Scientist: The target is a WD repeat-containing protein from Reticulomyxa filosa, possibly just one domain of it.

Target sequence: MDIQFVLELTVFKGHEGTVLNVKYSPYETNTICSGSCDESIRLWDIRSNKQINIFKGHTNYVRVIEYLPFVNNNNNNGDGTSIINSNIICSGSEDNTIRFWDIRNNKQLHVIKGSQNEDGGIMSLTFLALKNKENVSKKTDNSICNVNLCYGSIQGPIRIWG

The starting design, an 86-residue minibinder: QDERERNRLVHNLPDGRRVVIRDFDFSDPKKKKARQVIIDPDGKETEKEVDLKEGVVVKQGDWYLVIVEVEGRSIFGYVPDPALLQ

Predicted starting complex, target first:
Amino acid sequence: MDIQFVLELTVFKGHEGTVLNVKYSPYETNTICSGSCDESIRLWDIRSNKQINIFKGHTNYVRVIEYLPFVNNNNNNGDGTSIINSNIICSGSEDNTIRFWDIRNNKQLHVIKGSQNEDGGIMSLTFLALKNKENVSKKTDNSICNVNLCYGSIQGPIRIWG
Amino acid sequence: QDERERNRLVHNLPDGRRVVIRDFDFSDPKKKKARQVIIDPDGKETEKEVDLKEGVVVKQGDWYLVIVEVEGRSIFGYVPDPALLQ
């Protein structure tokens, strides 16, 4: 199955299976990330029409990809919340894992395994880039920005991890 | 104020306990460490030093992404570079 990213003038070919998820980088212009039934994640440069990277490690369909957000909550420093450039992507797969990847050095950083009895595969995920949610009752907030991972699985309830 | 005390990751466990990772010390690149505090629902605290060498500590601009495993669960978030705190 040929996979197309229709951005005016450009078609990207290379995945050897169904493309299940496509994301623009919120941080780098002209970069697209894709996950596929070929068990790979691929990074594409729209301007050069070239595949930049391939990330292998999943052993089943890559259902979901998200860029790891970084939200800097600078209370009373002029900016509320802003998204800071991130070189980390997170992928969820029917292999029942969530994996973190550093896209600059093509390294797998971390693996979270779903519950074998209750999950059976990762189908969706999103990040809650919370503004130090436990400190919501405080007026001054110079704590570390917590990131919560929320994912949905084939068999089970929605789970939230921090 | 002690800025190290304000730089922390907090995670609520399903059984009602809280995990706090604080006092990050990145001064030795080979021995990055922090303090893990587990707080029971009744407020009792148990703490220990943890070696972040086996965790994930990745620099992202003026911040570090930190991933630490506690009782089989990953806790993650961003901490400011301690050298830039004033």
């Amino acid at each position: 199955m040929d996979i197309q990213f229709v951005l005016e003038l450009t078609v990207f070919k290379g995945h050897e299976g169904t493309v299940l998820n496509v994301k623009y980088s919120p941080y780098e212009t002209n970069t697209i990330c894709s996950g596929s039934c070929d068990e790979s994640i691929r990074l594409w440069d729209i301007r050069s029409n070239k595949q930049i990277n391939i990330f292998k490690g999943h052993t089943n369909y890559v259902r979901v990809i998200e860029y790891l957000p970084f939200v800097n909550n600078n209370n009373n420093n002029g900016d509320g919340t802003s998204i800071i450039n991130s070189n980390i992507i997170c992928s969820g797969s029917e292999d029942n894992t969530i994996r973190f990847w550093d896209i600059r050095n093509n390294k797998q950083l971390h693996v979270i395994k779903g519950s074998q009895n209750e999950d059976g595969g990762i189908m969706s995920l999103t990040f809650l880039a919370l503004k130090n949610k436990e400190n919501v009752s405080k007026k001054t907030d110079n704590s570390i920005c917590n990131v919560n991972l929320c994912y949905g699985s084939i068999q089970g309830p929605i789970r939230i991890w921090g | 104020q002690d800025e190290r005390e304000r730089n922390r990751l907090v995670h609520n466990l399903p059984d009602g306990r809280r995990v706090v990772i604080r006092d990050f010390d990145f001064s030795d690149p080979k021995k990055k460490k922090a303090r893990q505090v587990i707080i029971d629902p009744d407020g009792k605290e148990t703490e220990k030093e943890v070696d972040l060498k086996e965790g994930v500590v990745v620099k992202q601009g003026d911040w570090y992404l930190v991933i630490v495993e506690v009782e089989g669960r990953s806790i993650f978030g961003y901490v400011p570079d301690p050298a830039l705190l004033q």

How does it sit on the target?

Colleague: It has no reliably predicted placement. All structures and binding changes here are computed, not measured in the lab.

Scientist: Call the best design so far the incumbent. How would mutating the binder's arginine 18 to serine, in strand 2, change engagement?

Colleague: Arg18 has no dependable contacts to start from, and predicted engagement stays about the same. The variant is just as hard to place, so the starting design remains the incumbent.

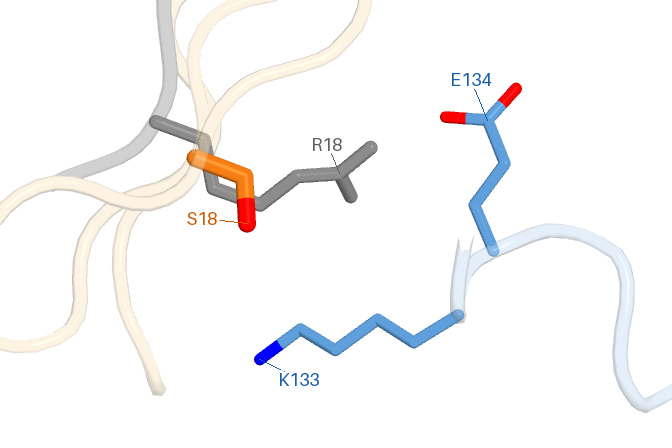
Arginine 18 to serine, with the old side chain gray, the new one orange, and target Lys133 and Glu134 blue. Each close-up shows one of several predicted models, with close polar atoms joined by dashes; only those that persist from model to model count as bonds in the text.

Scientist: What's leucine 65 to tryptophan, in strand 6, likely to do to binding?

Colleague: Leu65 has no assignable partners, and the mutation likely enhances binding. Trp65 nestles against target Leu68, Ile88, Phe100 and Val147, so its large ring probably anchors the binder on a hydrophobic patch. This becomes the incumbent.

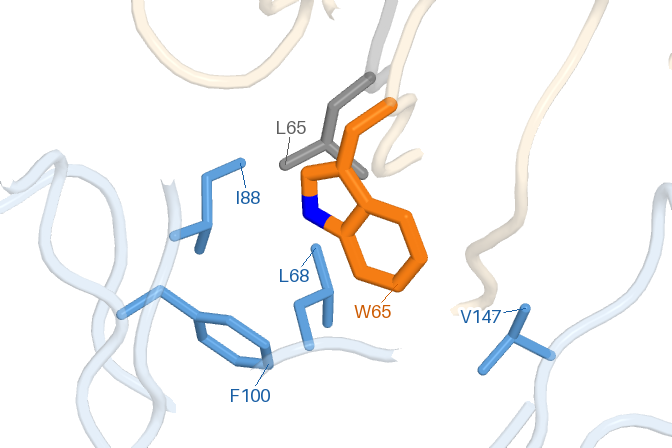
Leucine 65 to tryptophan, with target Leu68, Ile88, Phe100 and Val147.

Scientist: Does serine 74 to proline, in strand 7, weaken the interaction?

Colleague: Ser74 hydrogen-bonds to target His110 and touches Ile112. No, the predicted interaction tightens, and proline is kept. It meets target Ile112 and Trp161 and forms a backbone hydrogen bond with Gly162. A rigid, nonpolar ring seems to suit this spot, even though a salt bridge from binder Arg8 to target Glu134 disappears.

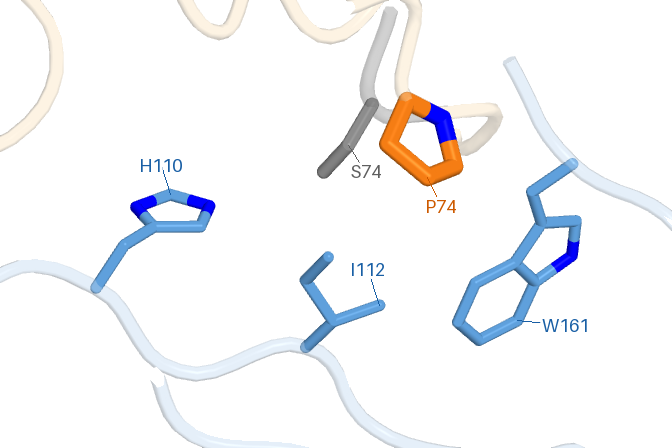
Serine 74 to proline, with target His110, Ile112 and Trp161.

Scientist: Does tyrosine 78 to serine, in the same strand, weaken binding?

Colleague: Tyr78 hydrogen-bonds to the backbone of target Pro69, rests against Val71 and Val147, and pairs backbones with Cys145. Yes, predicted binding weakens, so tyrosine stays. Serine touches only target Phe70 and is presumably too short to reach the old partners.

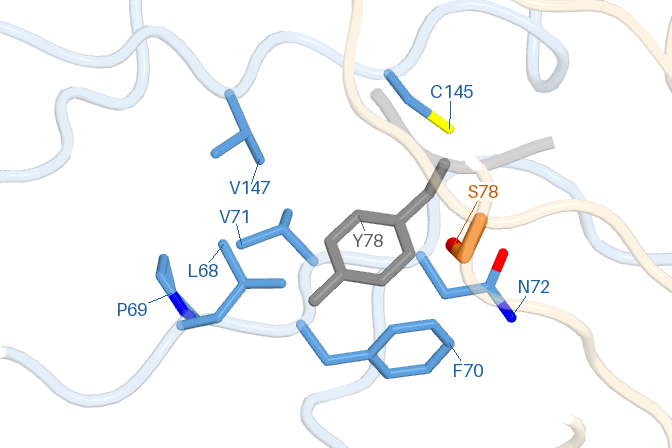
Tyrosine 78 to serine, with target Pro69, Phe70, Val71, Cys145 and Val147.

Scientist: How would proline 74 to threonine change engagement?

Colleague: Pro74 contacts target Ile112, Trp161 and Gly162. Replacing it weakens predicted engagement, and the binder can no longer be placed reliably. Threonine, like serine, lacks proline's backbone constraint, which may be what matters. Proline stays.

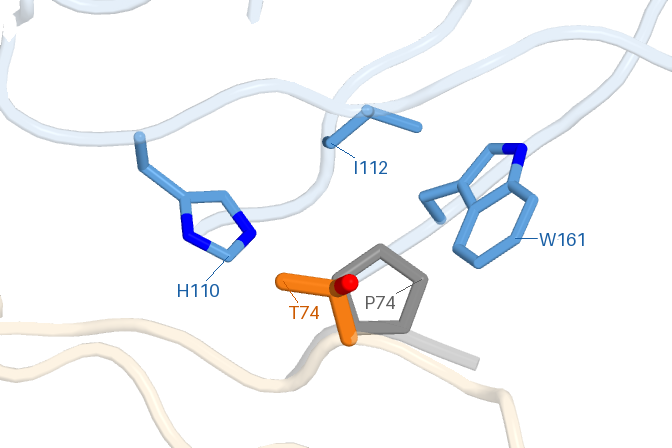
Proline 74 to threonine, with target His110, Ile112 and Trp161.

Scientist: Take arginine 6 to tyrosine, leucine 9 to methionine, phenylalanine 76 to tyrosine and tyrosine 78 to glutamine together. What are they likely to do?

Colleague: Arg6, in helix 1, grazes target Thr140 and Ile144, and Leu9, in strand 1, touches target Asn146. In strand 7, Phe76 lies among target Ile112, Val147, Leu149, Trp161 and Gly162, while Tyr78 bonds to target Pro69 and Cys145. The set likely diminishes binding greatly and is dropped. No dependable placement remains. Added polarity in strand 7 could contribute, but no single mutation can be blamed.

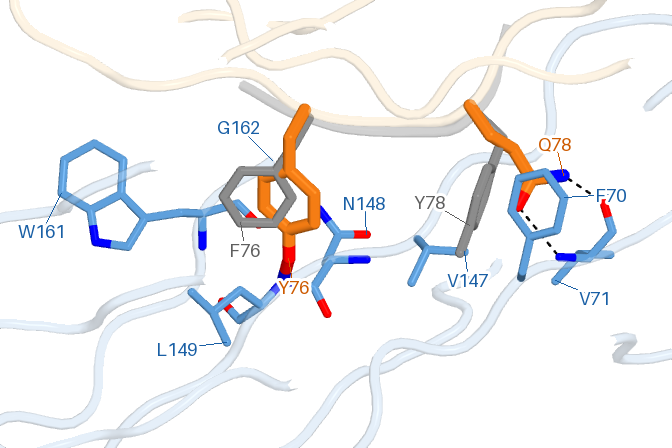
Phenylalanine 76 to tyrosine and tyrosine 78 to glutamine, with target Val71, Val147, Leu149 and Trp161.

Scientist: Does tryptophan 63 to phenylalanine, in strand 6, weaken the interaction?

Colleague: Trp63 touches target Val71, Asn73, Ile84 and Ser143. No, the modelled interaction is essentially unaffected. Phenylalanine retains target Val71 and Ile84, suggesting those nonpolar contacts suffice. The incumbent keeps tryptophan.

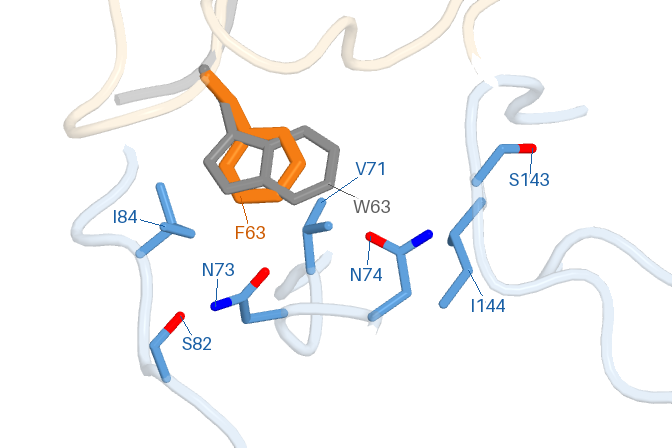
Tryptophan 63 to phenylalanine, with target Val71, Asn73, Ile84 and Ser143.

Scientist: Does glutamate 69 to tyrosine, also in strand 6, weaken binding?

Colleague: Glu69 hydrogen-bonds to target His110. No, predicted binding strengthens, and tyrosine carries forward. It preserves a hydrogen bond while also lying against the histidine, and that added surface plausibly explains the gain.

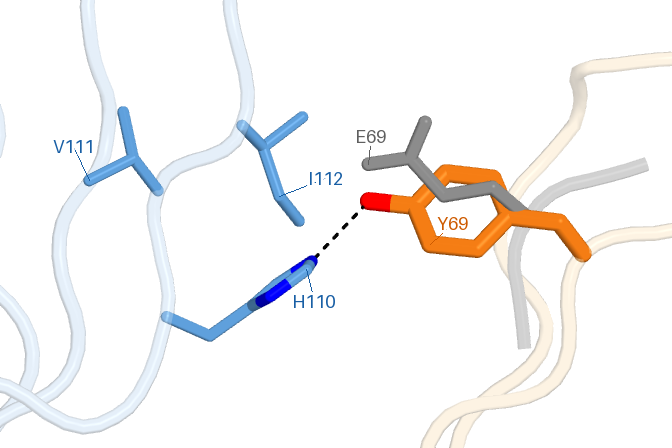
Glutamate 69 to tyrosine, with target His110, Val111 and Ile112.

Scientist: How would valine 56 to methionine, in strand 5, change engagement?

Colleague: Val56 leans on target His110. Predicted engagement is essentially unchanged, so the incumbent stands. Methionine meets the same histidine, apparently gaining little from its length.

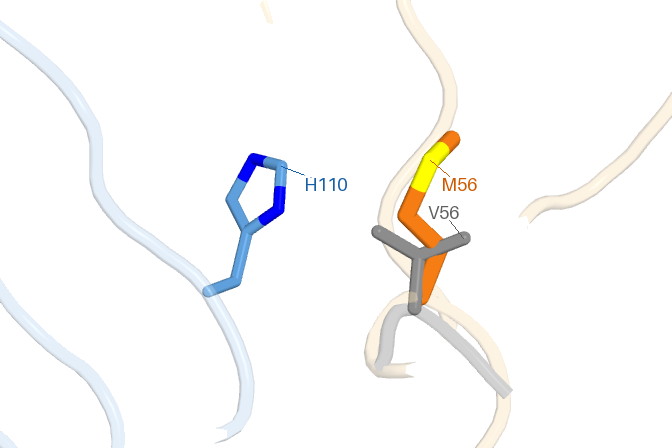
Valine 56 to methionine, with target His110.

Scientist: What are glutamate 3 to leucine, valine 56 to methionine, phenylalanine 76 to leucine and proline 80 to arginine likely to do together?

Colleague: Glu3, in helix 1, and Pro80, in strand 7, lack consistent partners. Val56 touches target His110, and Phe76 spans the hydrophobic patch around target Phe100 and Trp161. The set likely enhances binding, and all four enter the incumbent. Leu3 reaches target Ile144, Met56 adds target Leu109, and Arg80 skims target Asn73 and Thr81. Leu76 keeps target Leu149, Trp161 and a backbone bond to Val147. Better nonpolar fit may help, but this variant cannot apportion credit.

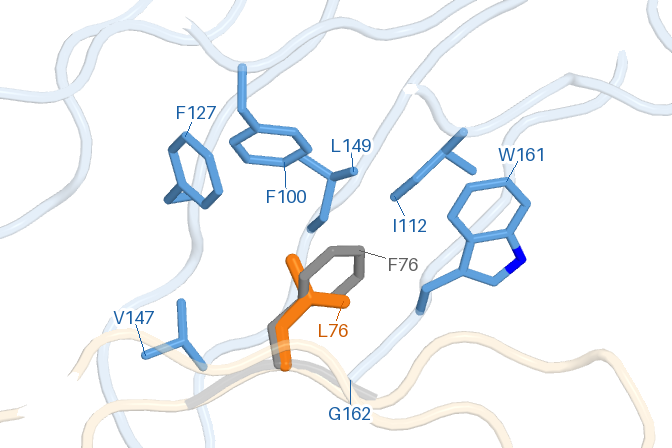
Phenylalanine 76 to leucine, with target Phe100, Val147, Leu149 and Trp161.

Scientist: Does valine 79 to methionine, in strand 7, weaken the interaction?

Colleague: Val79 sits against target Cys145. Yes, the predicted interaction weakens sharply, so valine stays. Methionine meets target Ile144 instead, the binder shifts, and its Arg8 loses a backbone hydrogen bond to target Ser143. Compact, branched valine may hold this strand in position.

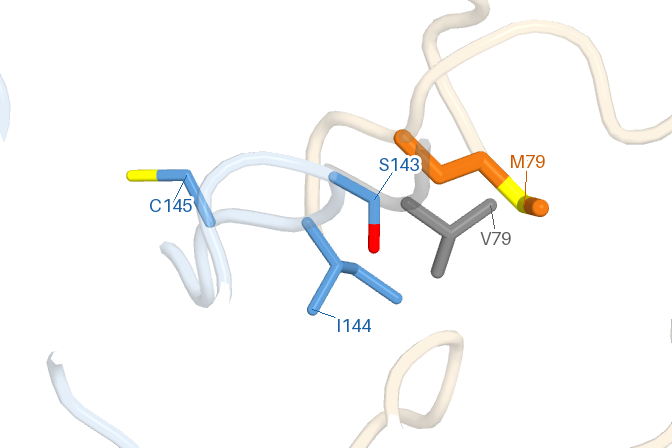
Valine 79 to methionine, with target Ser143, Ile144 and Cys145.

Scientist: Does glycine 55 to serine, in a loop, weaken binding?

Colleague: Gly55 only brushes target His110. No, predicted binding strengthens, and serine is kept. Its own contact is equally faint, so the benefit may be indirect. Binder Met56 gains target Ile88, binder Gln60 bonds to target Ser86, and binder Ile67 trades target His110 for Ile112, though some other contacts lapse.

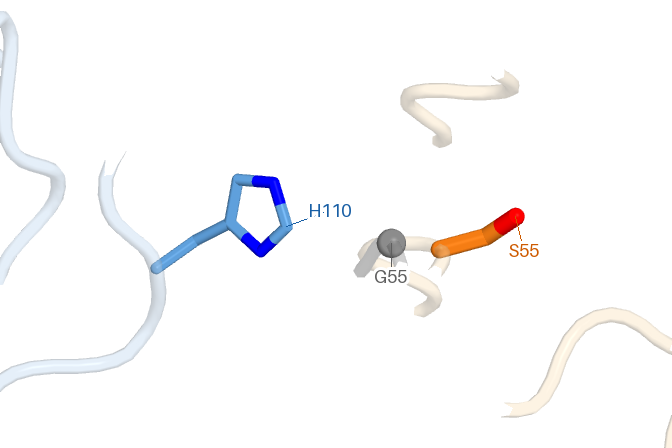
Glycine 55 to serine, with target His110.

Scientist: How would lysine 53 to glutamate, also in a loop, change engagement?

Colleague: Lys53 has no lasting contact with the target. The mutation weakens predicted engagement, so lysine stays. Glutamate finds no partner either, so direct contacts don't explain it, although binder Met56 and Gln60 lose their newly gained contacts.

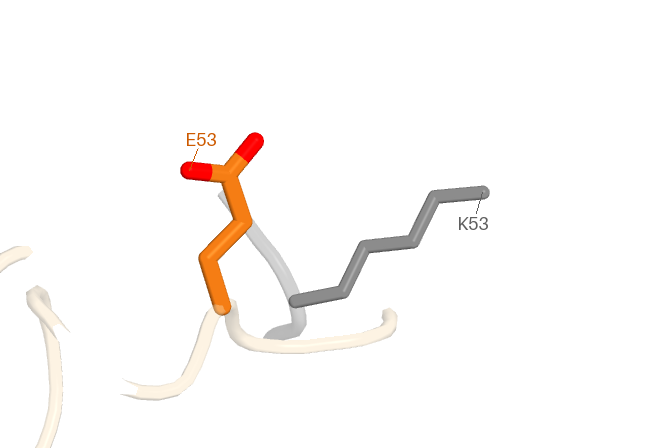
Lysine 53 to glutamate, with no target residue close enough to draw.

Scientist: What's tyrosine 78 to phenylalanine likely to do to binding?

Colleague: Tyr78 now lies against target Pro69 and Val71, still bonding to the backbones of Pro69 and Cys145. The mutation likely diminishes binding and is dropped. Phenylalanine keeps the backbone pairing and touches target Leu68, Pro69, Ile84 and Val147, but loses the bond to Pro69. Taken with the serine variant, this suggests both ring and hydroxyl matter.

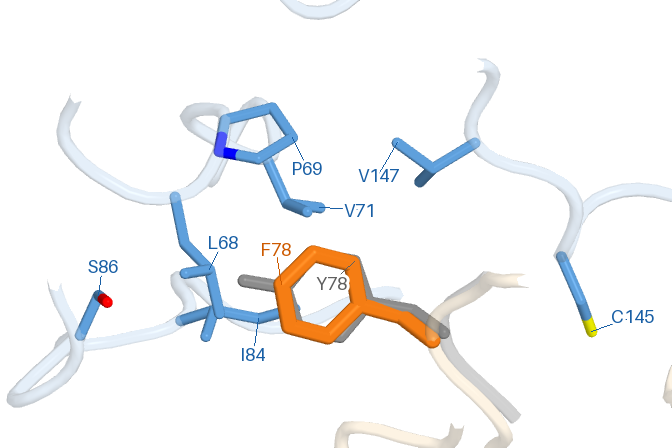
Tyrosine 78 to phenylalanine, with target Leu68, Pro69, Val71, Ile84 and Val147.

Scientist: Does reverting leucine 76 to phenylalanine weaken the interaction?

Colleague: Leu76 touches target Leu149 and Trp161 and pairs backbones with Val147. Yes, the predicted interaction weakens, so leucine stays. Phenylalanine reaches more of the target, including Phe100 and Ile112, but binder Met56 loses target Ile88, Phe100 and Leu109. The larger ring may crowd out a useful neighbour.

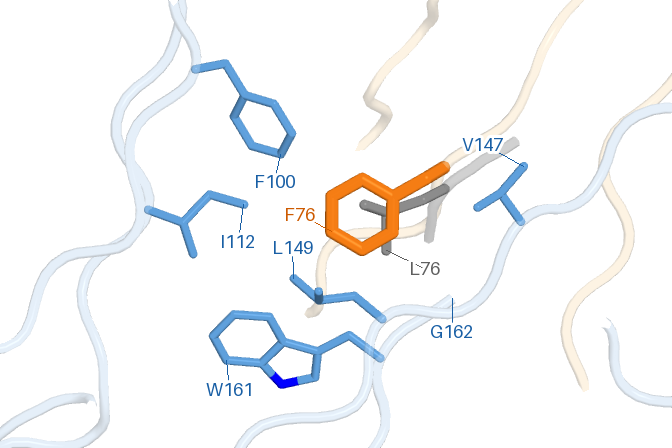
Leucine 76 to phenylalanine, with target Phe100, Ile112, Leu149 and Trp161.

Scientist: Does glutamate 5 to arginine, in helix 1, weaken binding?

Colleague: Glu5 just grazes target Asn142. No, predicted binding looks unaffected, and the incumbent stands. Arginine forms a salt bridge with target Asp141, perhaps too exposed to water to add much.

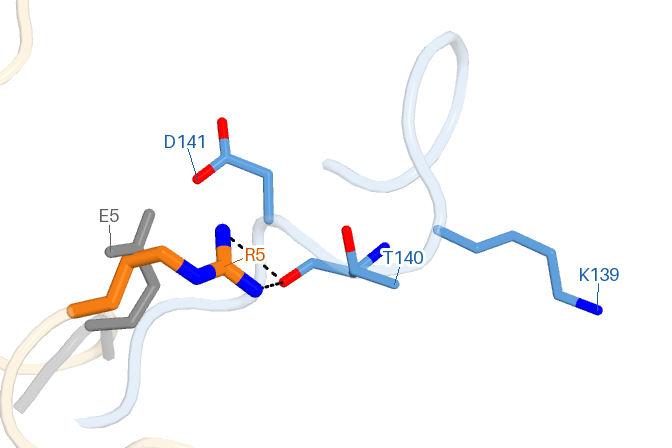
Glutamate 5 to arginine, with target Lys139, Thr140 and Asp141.

Scientist: How would arginine 6 to lysine change engagement?

Colleague: Arg6 touches target Asn142 and Ile144, pairing backbones with the latter. Predicted engagement is about the same, so arginine stays. Lysine reproduces those contacts, probably because it is similarly long and the hydrogen bond needs only backbone atoms.

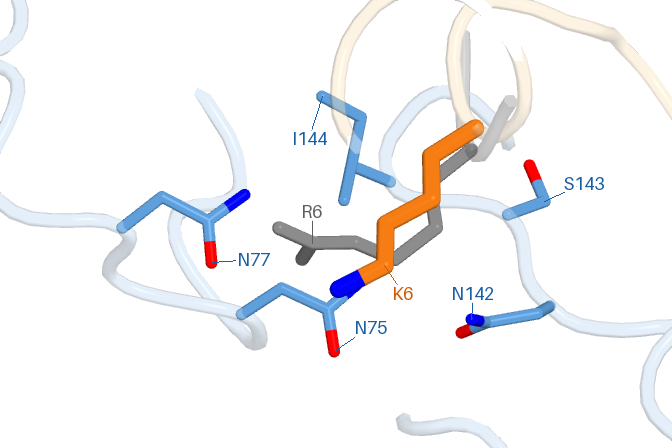
Arginine 6 to lysine, with target Asn142, Ser143 and Ile144.

Scientist: Which design is best overall?

Colleague: The incumbent, which has acquired Leu3, Ser55, Met56, Trp65, Tyr69, Pro74, Leu76 and Arg80. It is predicted to bind far better than the start, with a confidently modelled interface.

Its sequence: QDLRERNRLVHNLPDGRRVVIRDFDFSDPKKKKARQVIIDPDGKETEKEVDLKESMVVKQGDWYWVIVYVEGRPILGYVRDPALLQ

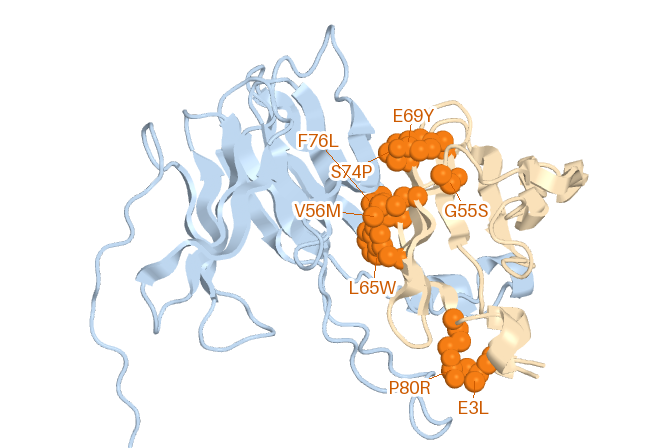
The whole final complex, with the target pale blue, the binder pale orange and side chains that differ from the start as orange spheres.

Scientist: So what does this target want from a binder?

Colleague: The predictions favor a sheet that covers the target's hydrophobic patch, with strand 7 pairing along the backbone of target Cys145 and Val147. On the binder, they favor a large aromatic at 65 against target Leu68, Phe100, Phe127 and Val147, with proline at 74 and leucine at 76 beside target Trp161. Methionine fits at 56 when leucine is at 76. Tyrosines at 69 and 78 combine ring contact with hydrogen bonds to target His110 and Pro69, respectively. Serine is preferred to glycine at 55, while positions 5, 6 and 63 allow some substitution.

They disfavor serine or phenylalanine at 78, threonine at 74, restoring phenylalanine at 76, glutamate at 53 and especially methionine at 79. Extra contacts alone are no guarantee, since a side chain also has to leave its neighbours well placed.